# A nanobody against a Roseomonas mucosa integrase DNA-binding domain-containing protein

The target was an integrase DNA-binding domain-containing protein from Roseomonas mucosa, possibly a single domain of it.

Target sequence: MKVRALLAKGEAKRTSDGGNLYLVVTGPETGNWALRYMREGKAREMGLGAAVLDGRGAGLTLAEARDEAARLVRILRDGGDPLAVWIGME

Starting nanobody, numbered sequentially along the chain: QVQLQESGGGSVQAGGSLTLSCAASGYTGSLVIMGWFRQAPGKENEGVAAIESSDGSTTYADSVKGRFTISRDNAKDTVYLRMNSLKPEDTAIYYCASSTSFRRSRGGIDYWGQGTQVTVSS

This is the structural model for those sequences.
């Protein structure tokens, strides 16, 4: 995935990283990471945070987004709910 | 840096209602998850409700399902907890909590509010 080029182009669209991870571009230099998954027969999309090109911002680089997506996919495979895990109910 | 400010706590009779608010400020990214925790006297901190910002998915503790509603106003970066049919057992300090994406990979809550007291009299 060419994150710098996608952000610079700024076309509003979702671009897959080859799995459940997507970059959601909403305008010039504005993008967010999202995880798309199925839960209980429904398509869901979980926001992971703003896309940044280096580790200086409050968002995720591509590498960080991939790491987070892998963690969340593992929770889902085990039948868990990432939101319930976050607040300590699972 | 990021600050979470709770408001709306107070005293109410059993069966009453309160709405808590949590305003987020001082951040440069998107808050991905926001939620409420509570700690009653002599008890461990427990999760109450959480909301995911993108698709609005929510979850609730079994003890509050059907009585409490979490919602978010994305335009104001504010999350609400509407609490109906309050019971004395709901008496606790309620804490707003949130995660940003750069800290979620560490498996925890990134930011905590100061807490707001809710007291429900019988």
């Amino acid at each position: 995935m060419k994150v710098r080029a996608l952000l610079a182009k700024g076309e509003a669209k979702r671009t897959s990283d080859g799995g459940n991870l997507y970059l959601v571009v909403t305008g010039p230099e504005t993008g967010n990471w999202a995880l798309r998954y199925m839960r209980e027969g429904k398509a869901r999309e979980m926001g992971l945070g703003a896309a940044v090109l280096d580790g200086r911002g409050a968002g995720l680089t591509l590498a960080e987004a991939r790491d987070e997506a892998a963690r969340l996919v593992r929770i889902l495979r085990d039948g868990g709910d990432p939101l319930a895990v976050w607040i300590g109910m699972e | 840096q990021v600050q979470l400010q709770e408001s709306g706590g107070g005293s109410v009779q059993a069966g009453g209602s309160l709405t808590l608010s949590c305003a987020a400020s001082g951040y440069t990214g998107s808050l991905v998850i926001m939620g409420w925790f509570r700690q009653a006297p002599g008890k461990e901190n427990e999760g109450v409700a959480a909301i995911e910002s993108s698709d609005g998915s929510t979850t609730y503790a079994d003890s509050v399902k059907g009585r409490f509603t979490i919602s978010r106003d994305n335009a104001k970066d504010t999350v609400y907890l509407r609490m109906n049919s309050l019971k004395p057992e709901d008496t606790a300090i309620y804490y707003c909590a949130s995660s940003t994406s750069f800290r979620r990979s560490r498996g925890g809550i990134d930011y905590w509010g100061q807490g707001t007291q809710v007291t429900v009299s019988s």

All structures and binding outcomes described here were predicted from models of the complex, not measured.

## The binder beside target L60, W86 and L83

The first mutant, S101D in CDR3, was computed to bind about as well as the starting design. The serine had rested against target L60, whereas the aspartate only grazed target G59. Binder R104 also lost its proximity to the like-charged target R71, so a lost contact and a relieved repulsion may have cancelled. The starting design remained the current lead.

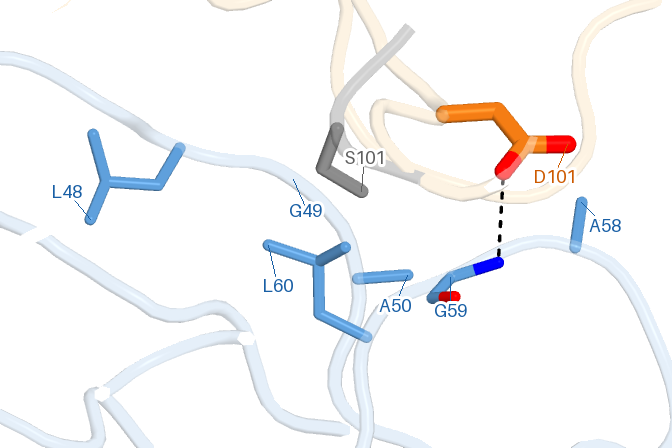
S101D near target G59 and L60, with the old side chain gray, the new one orange and target residues blue. Dashes in these pictures mark polar contacts in a single prediction; the discussion ignores those that don't recur across predictions.

With S98N in CDR3, the predicted hold on the target stayed much the same. Serine and asparagine alike merely brushed target W86. A salt bridge appeared between binder D55 and target R44 without evident benefit, and the change was set aside.

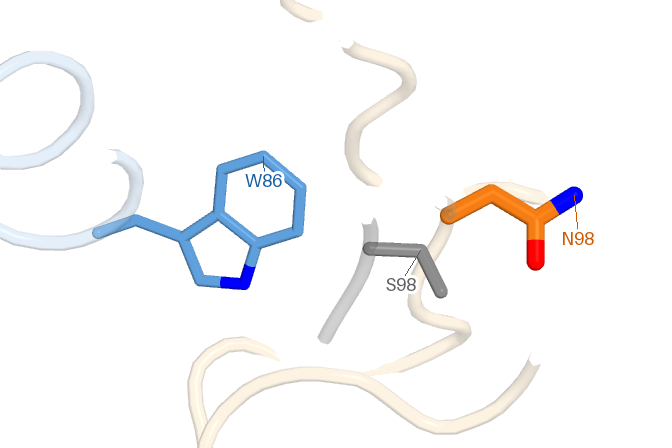
S98N beside target W86.

There was reason to expect that I51L in CDR2 made binding neither stronger nor weaker. Both isomers lay at the fringe of target L83, where moving a methyl branch probably mattered little. Binder R103 gained a salt bridge to target E64, but the current lead stood.

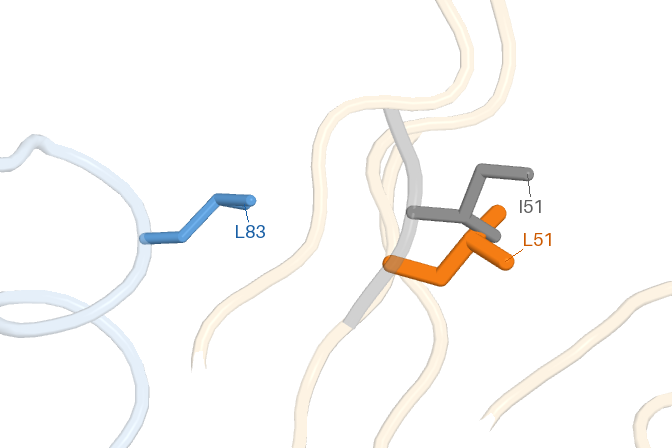
I51L beside target L83.

## CDR2 and CDR3 along the target strand

E52M in CDR2 improved the predicted affinity. The glutamate had hydrogen-bonded to the backbone of target G47, while methionine lay against target M46 and L83. In this setting, a flexible nonpolar chain apparently suited those greasy neighbors better than a carboxylate, which is costly to strip of water. The bridge from binder R103 to target E64 reappeared, though it had brought no gain before. This mutant became the current lead.

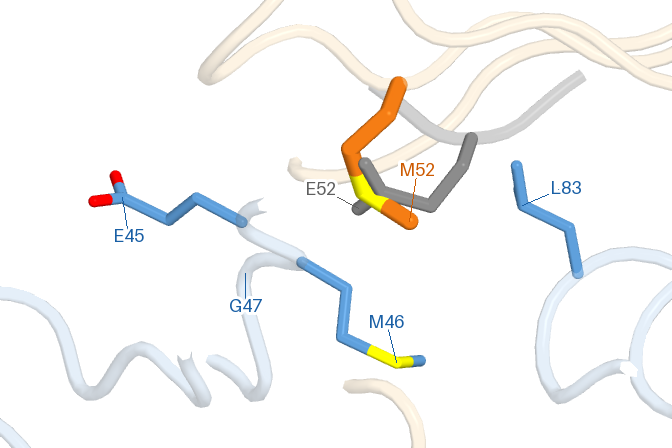
E52M among target M46, G47 and L83.

Given S98R, the binder was expected to roughly equal the current lead. The arginine made no lasting contact with the target, losing even the serine's faint touch on W86. Elsewhere, binder A50 met target L83 and binder T100 hydrogen-bonded to the backbone of target A58. Position 98 again seemed peripheral, and serine was retained.

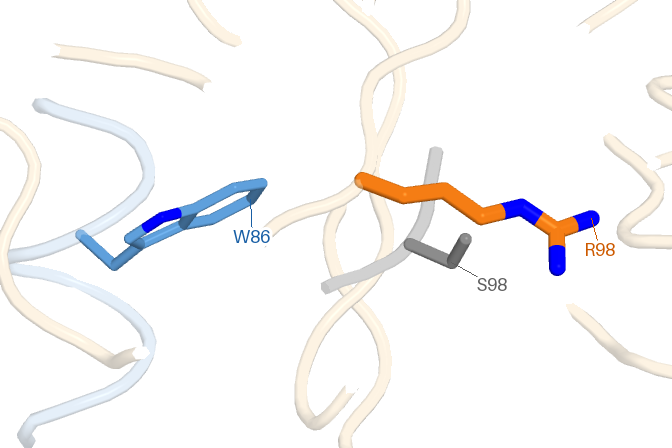
S98R with target W86.

Weaker binding was computed for D55Y/F102P/R104L. No reliable pose emerged, so only the former contacts could be read. Binder D55 had lain against target E45 and hydrogen-bonded to its backbone, and binder R104 had touched target V85. Binder F102 had nestled among target M46, L48, L72, P82 and W86, with a main-chain hydrogen bond to L48. Proline has neither an aromatic ring nor a backbone NH, making it a plausible culprit, but the changes were not tested separately. None was kept.

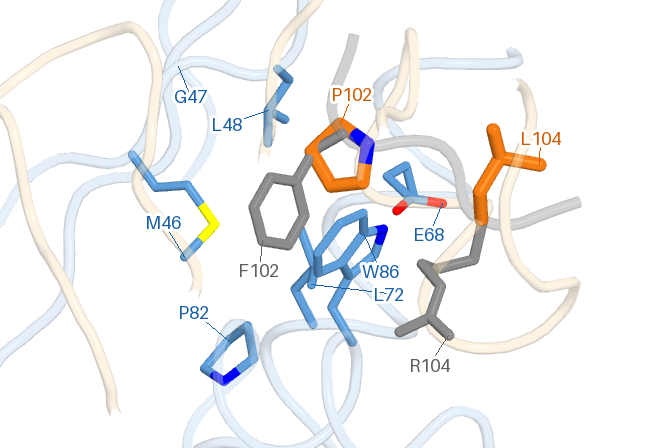
F102P and R104L with target M46, L48, E68, L72, P82 and W86.

With S54M in CDR2, the modelled grip on the target tightened. The serine had offered a hydrogen bond to the backbone of target E45, whereas methionine spread across target A34, E45 and G47. Small residues such as alanine and glycine leave a strand's surface accessible, and covering it probably repaid the lost bond. The current lead now carried E52M/S54M.

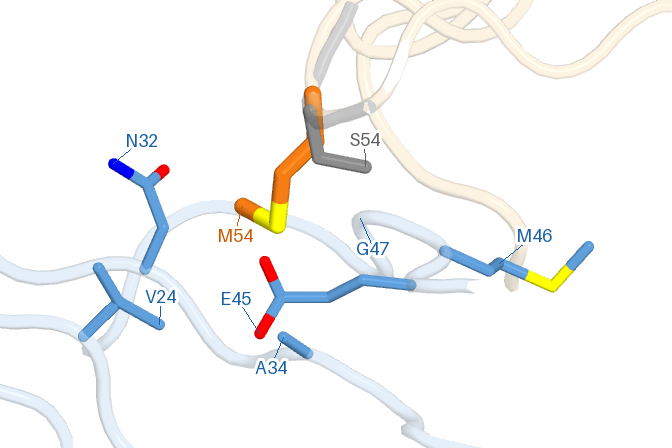
S54M near target A34, E45 and G47.

There was reason to expect stronger binding from R104H in CDR3. The arginine had pressed against target R71, placing positive charges together. Histidine, largely neutral at physiological pH, kept that contact, and its backbone hydrogen-bonded to target E68. Relief of repulsion together with the new bond was a likely explanation. Binder T59 also gained a hydrogen bond to target D81, while binder F102 lost touch with target L72. R104H joined the current lead.

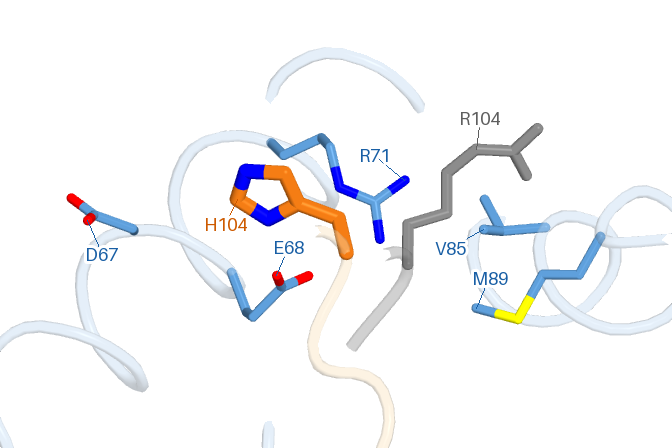
R104H beside target E68 and R71.

The reversion M52E sharply weakened the predicted affinity. Glutamate still reached target M46 and L83 and regained its hydrogen bond to the G47 backbone, but it put a charge back among nonpolar groups. Binder H104 also lost its bond to target E68, and binder A97 and T59 left target W86 and I87, respectively. New contacts from binder D55 to target R44 and binder T59 to target M89 evidently did not compensate. Methionine stayed in the current lead.

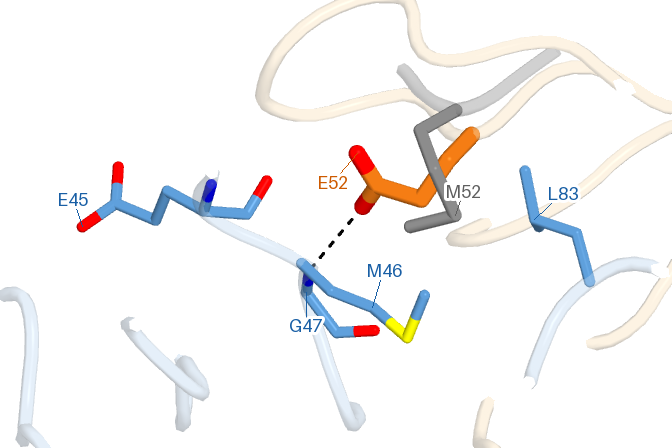
M52E among target M46, G47 and L83.

## The face around target W86 and I87

Given S99K in CDR3, the mutant was expected to match the current lead. Lysine still leaned on target W86 but lacked the serine's hydrogen bond to it, suggesting that this bond was dispensable. Nearby contacts were reshuffled, with binder A50 gaining target L83 and I87 as binder F37 left W86 and binder T59 left D81 and I87. The change was not adopted.

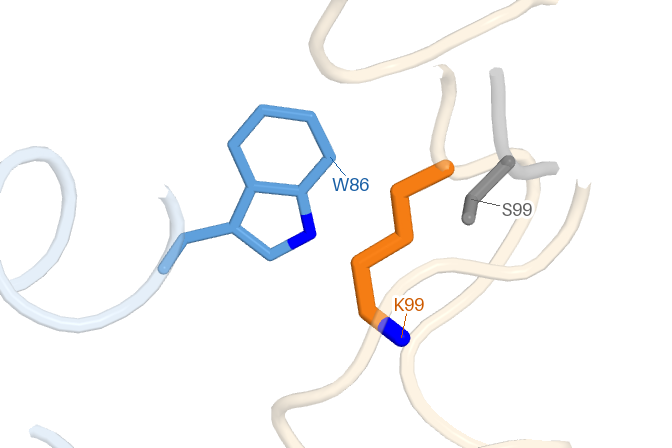
S99K against target W86.

Far weaker binding was computed for A97E/S99T/S105I, all in CDR3. Binder E97 and T99 both remained against target W86, though the hydrogen bond from position 99 vanished, and I105 only skimmed target G59, E64 and E68. Much of the surrounding rearrangement resembled that of the tolerated S99K. A carboxylate forced against the tryptophan was therefore a reasonable suspect, although the other changes could have contributed. The current lead was unchanged.

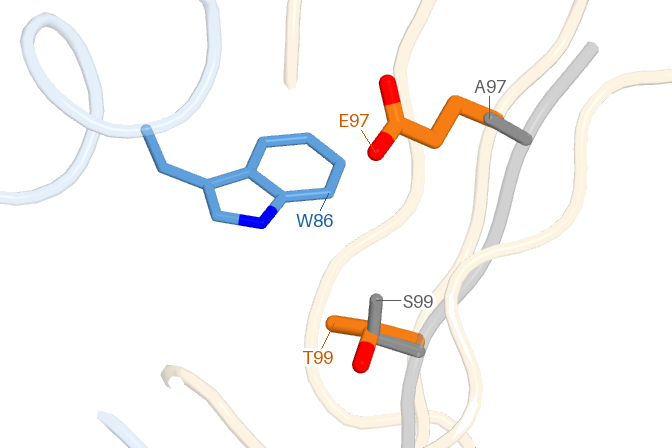
S99T and A97E beside target W86.

With V32A/M52V/A97I, the predicted hold loosened greatly. In CDR1, alanine scarcely reached target G47, which V32 had covered. Valine at binder position 52 kept target L83 but fell short of M46 and G47, while I97 gave up target W86 for a faint touch on I87. Binder F37 and A50 also lost W86. The interface seemed to have thinned in several places at once, so no single change could be blamed, and all were dropped.

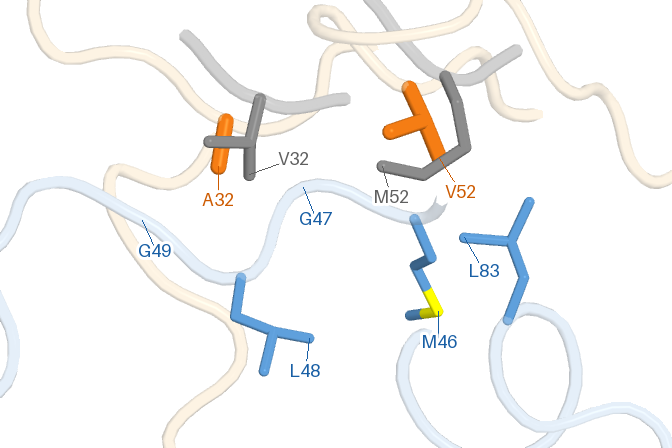
M52V and V32A near target M46, G47, G49 and L83.

## Between the target strand and the L83 helix

There was reason to expect much weaker binding from S57K in CDR2. The serine had been in only marginal contact with target R44 and L83, and lysine formed a salt bridge with target D81. However, binder M54 left target A34, and binder D55 lost both its packing and its backbone hydrogen bond at target E45. The long cation may have pulled CDR2 off the strand, a cost that added CDR3 contacts did not recover. Serine was kept.

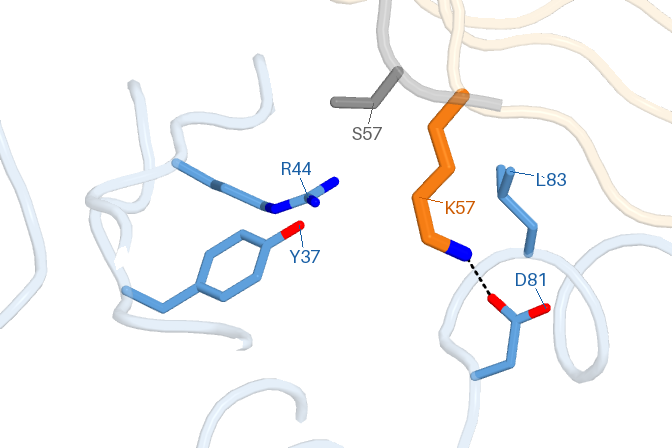
S57K near target R44, D81 and L83.

I33Q/M52E/G108M improved the predicted affinity. In CDR1, Q33 preserved the isoleucine's contact with target W86, added M46 and hydrogen-bonded to the G47 backbone. Binder E52 bonded to that backbone too, while lying against target M46 and L83. In CDR3, M108 only brushed target W86, much as glycine had brushed M89. Binder A50 gained target L83 and I87, though several other contacts lapsed, including that of binder M54 with target A34.

Because M52E alone had been strongly unfavorable, its companions must have offset or altered its effect. Glutamine's neutral amide, well suited to an exposed backbone, was the more plausible contributor, but it was never separated from G108M. This mutant became the current lead.

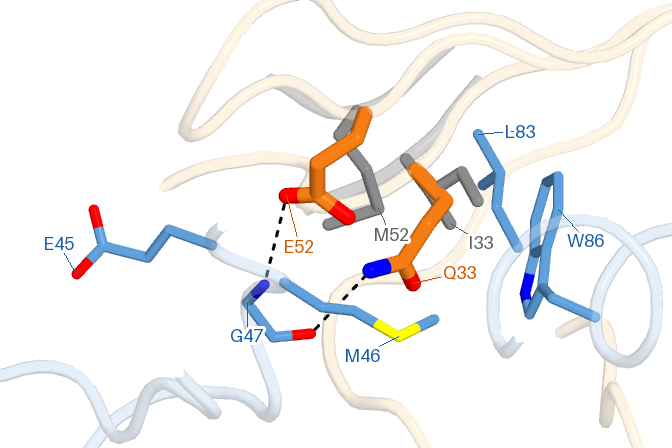
M52E and I33Q among target M46, G47, L83 and W86.

## CDR3 and CDR1 at the target helices and the G59 loop

Given I109P in CDR3, binding was expected to equal that of the current lead. Proline lay against target W86 as isoleucine had, suggesting that either compact nonpolar side chain could serve. Binder T59 lost target A84 at no evident cost, and isoleucine was retained.

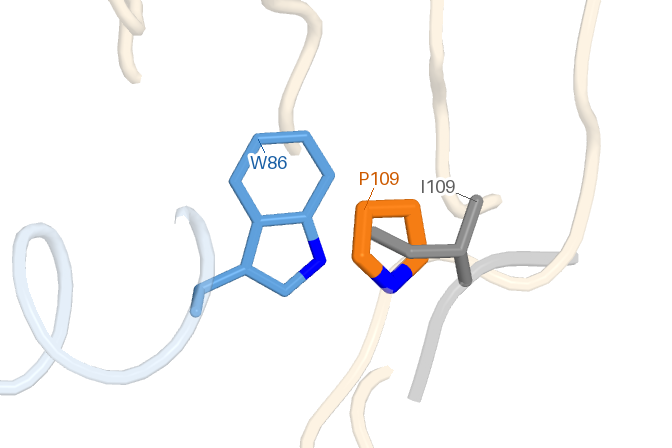
I109P against target W86.

Essentially unaltered binding was computed for H104T. Threonine preserved the backbone hydrogen bond to target E68, added side-chain hydrogen bonds to E68 and R71, and rested against R71. These extras brought no clear gain, consistent with the idea that shedding arginine's charge and securing the backbone had mattered more than the particular replacement. Histidine stayed.

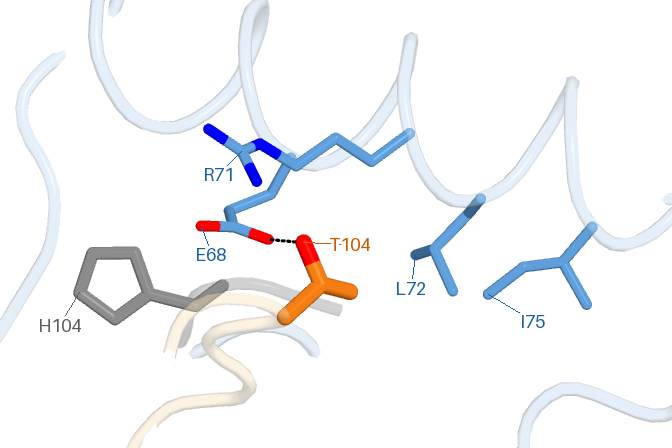
H104T beside target E68 and R71.

With G35Q in CDR1, the modelled grip slackened markedly. Glycine had lain just within reach of target W86 and I87, and glutamine pressed directly on I87. Despite gains elsewhere, binder Q33 lost target M46 and its bond to the G47 backbone, and binder A50 lost target L83. The space above the glycine had probably been needed for the target helix to sit close. The change was discarded.

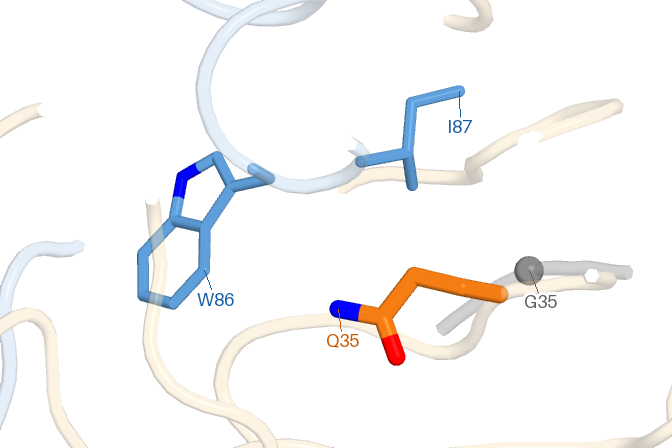
G35Q beside target W86 and I87.

There was reason to expect far weaker binding from S101V. The serine had only skirted target L48 and G49, whereas valine settled against G59 and L60. Meanwhile binder S99 lost its packing against target W86, and binder Q33 again lost M46 and the G47 bond. Since aspartate had been tolerated here in the starting design, valine's branched, nonpolar shape may have shifted CDR3 at the expense of the central contacts. It was not kept.

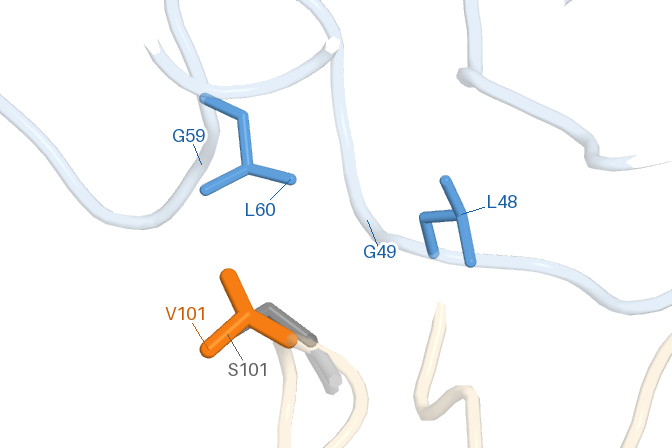
S101V near target L48, G49, G59 and L60.

## The interface as a whole

The best design carried I33Q/S54M/R104H/G108M, with position 52 back at its original glutamate. It was predicted to bind far better than the starting nanobody, with a confidently modelled interface.

Final sequence: QVQLQESGGGSVQAGGSLTLSCAASGYTGSLVQMGWFRQAPGKENEGVAAIESMDGSTTYADSVKGRFTISRDNAKDTVYLRMNSLKPEDTAIYYCASSTSFRHSRGMIDYWGQGTQVTVSS

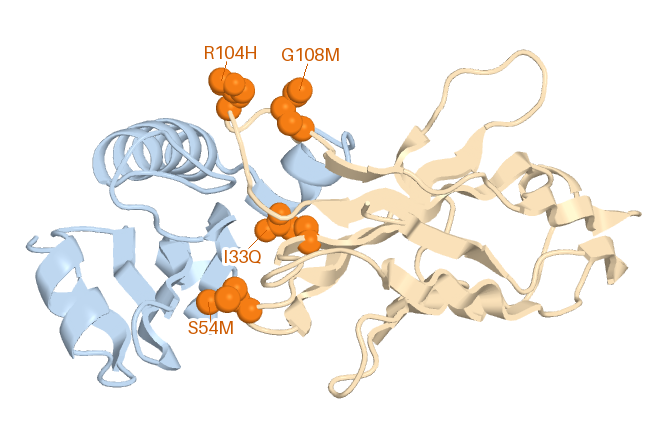
The final complex, with the target pale blue, the binder pale orange and side chains that differ from the start as orange spheres.

The predictions favored a binder that covered the target's nonpolar patch of M46, L83, W86 and I87 while hydrogen-bonding to the neighboring strand backbone. In the final model, binder F102 supplied an aromatic ring and a main-chain bond to target L48, and binder F37, A50, T59, S99 and I109 lined the helix. Along the strand, binder V32 covered target G47, Q33 and E52 bonded to its backbone, and D55 bonded to that of E45.

The favored side chains were a long nonpolar one at binder position 54, a neutral polar one at 104 facing target R71, and small ones at 35, 57 and 101. Position 52 depended on context, with methionine preferred beside I33 and glutamate accommodated alongside Q33 and M108. Positions 51, 98, 99 and 109 showed some latitude.

The predictions argued against arginine at binder position 104, glutamine at 35, lysine at 57 and valine at 101. Less certainly, they discouraged replacing F102 or A97, or shortening the side chains at 32 and 52. New salt bridges and peripheral contacts were not favored when they came at the expense of the binder's seating on the strand and W86.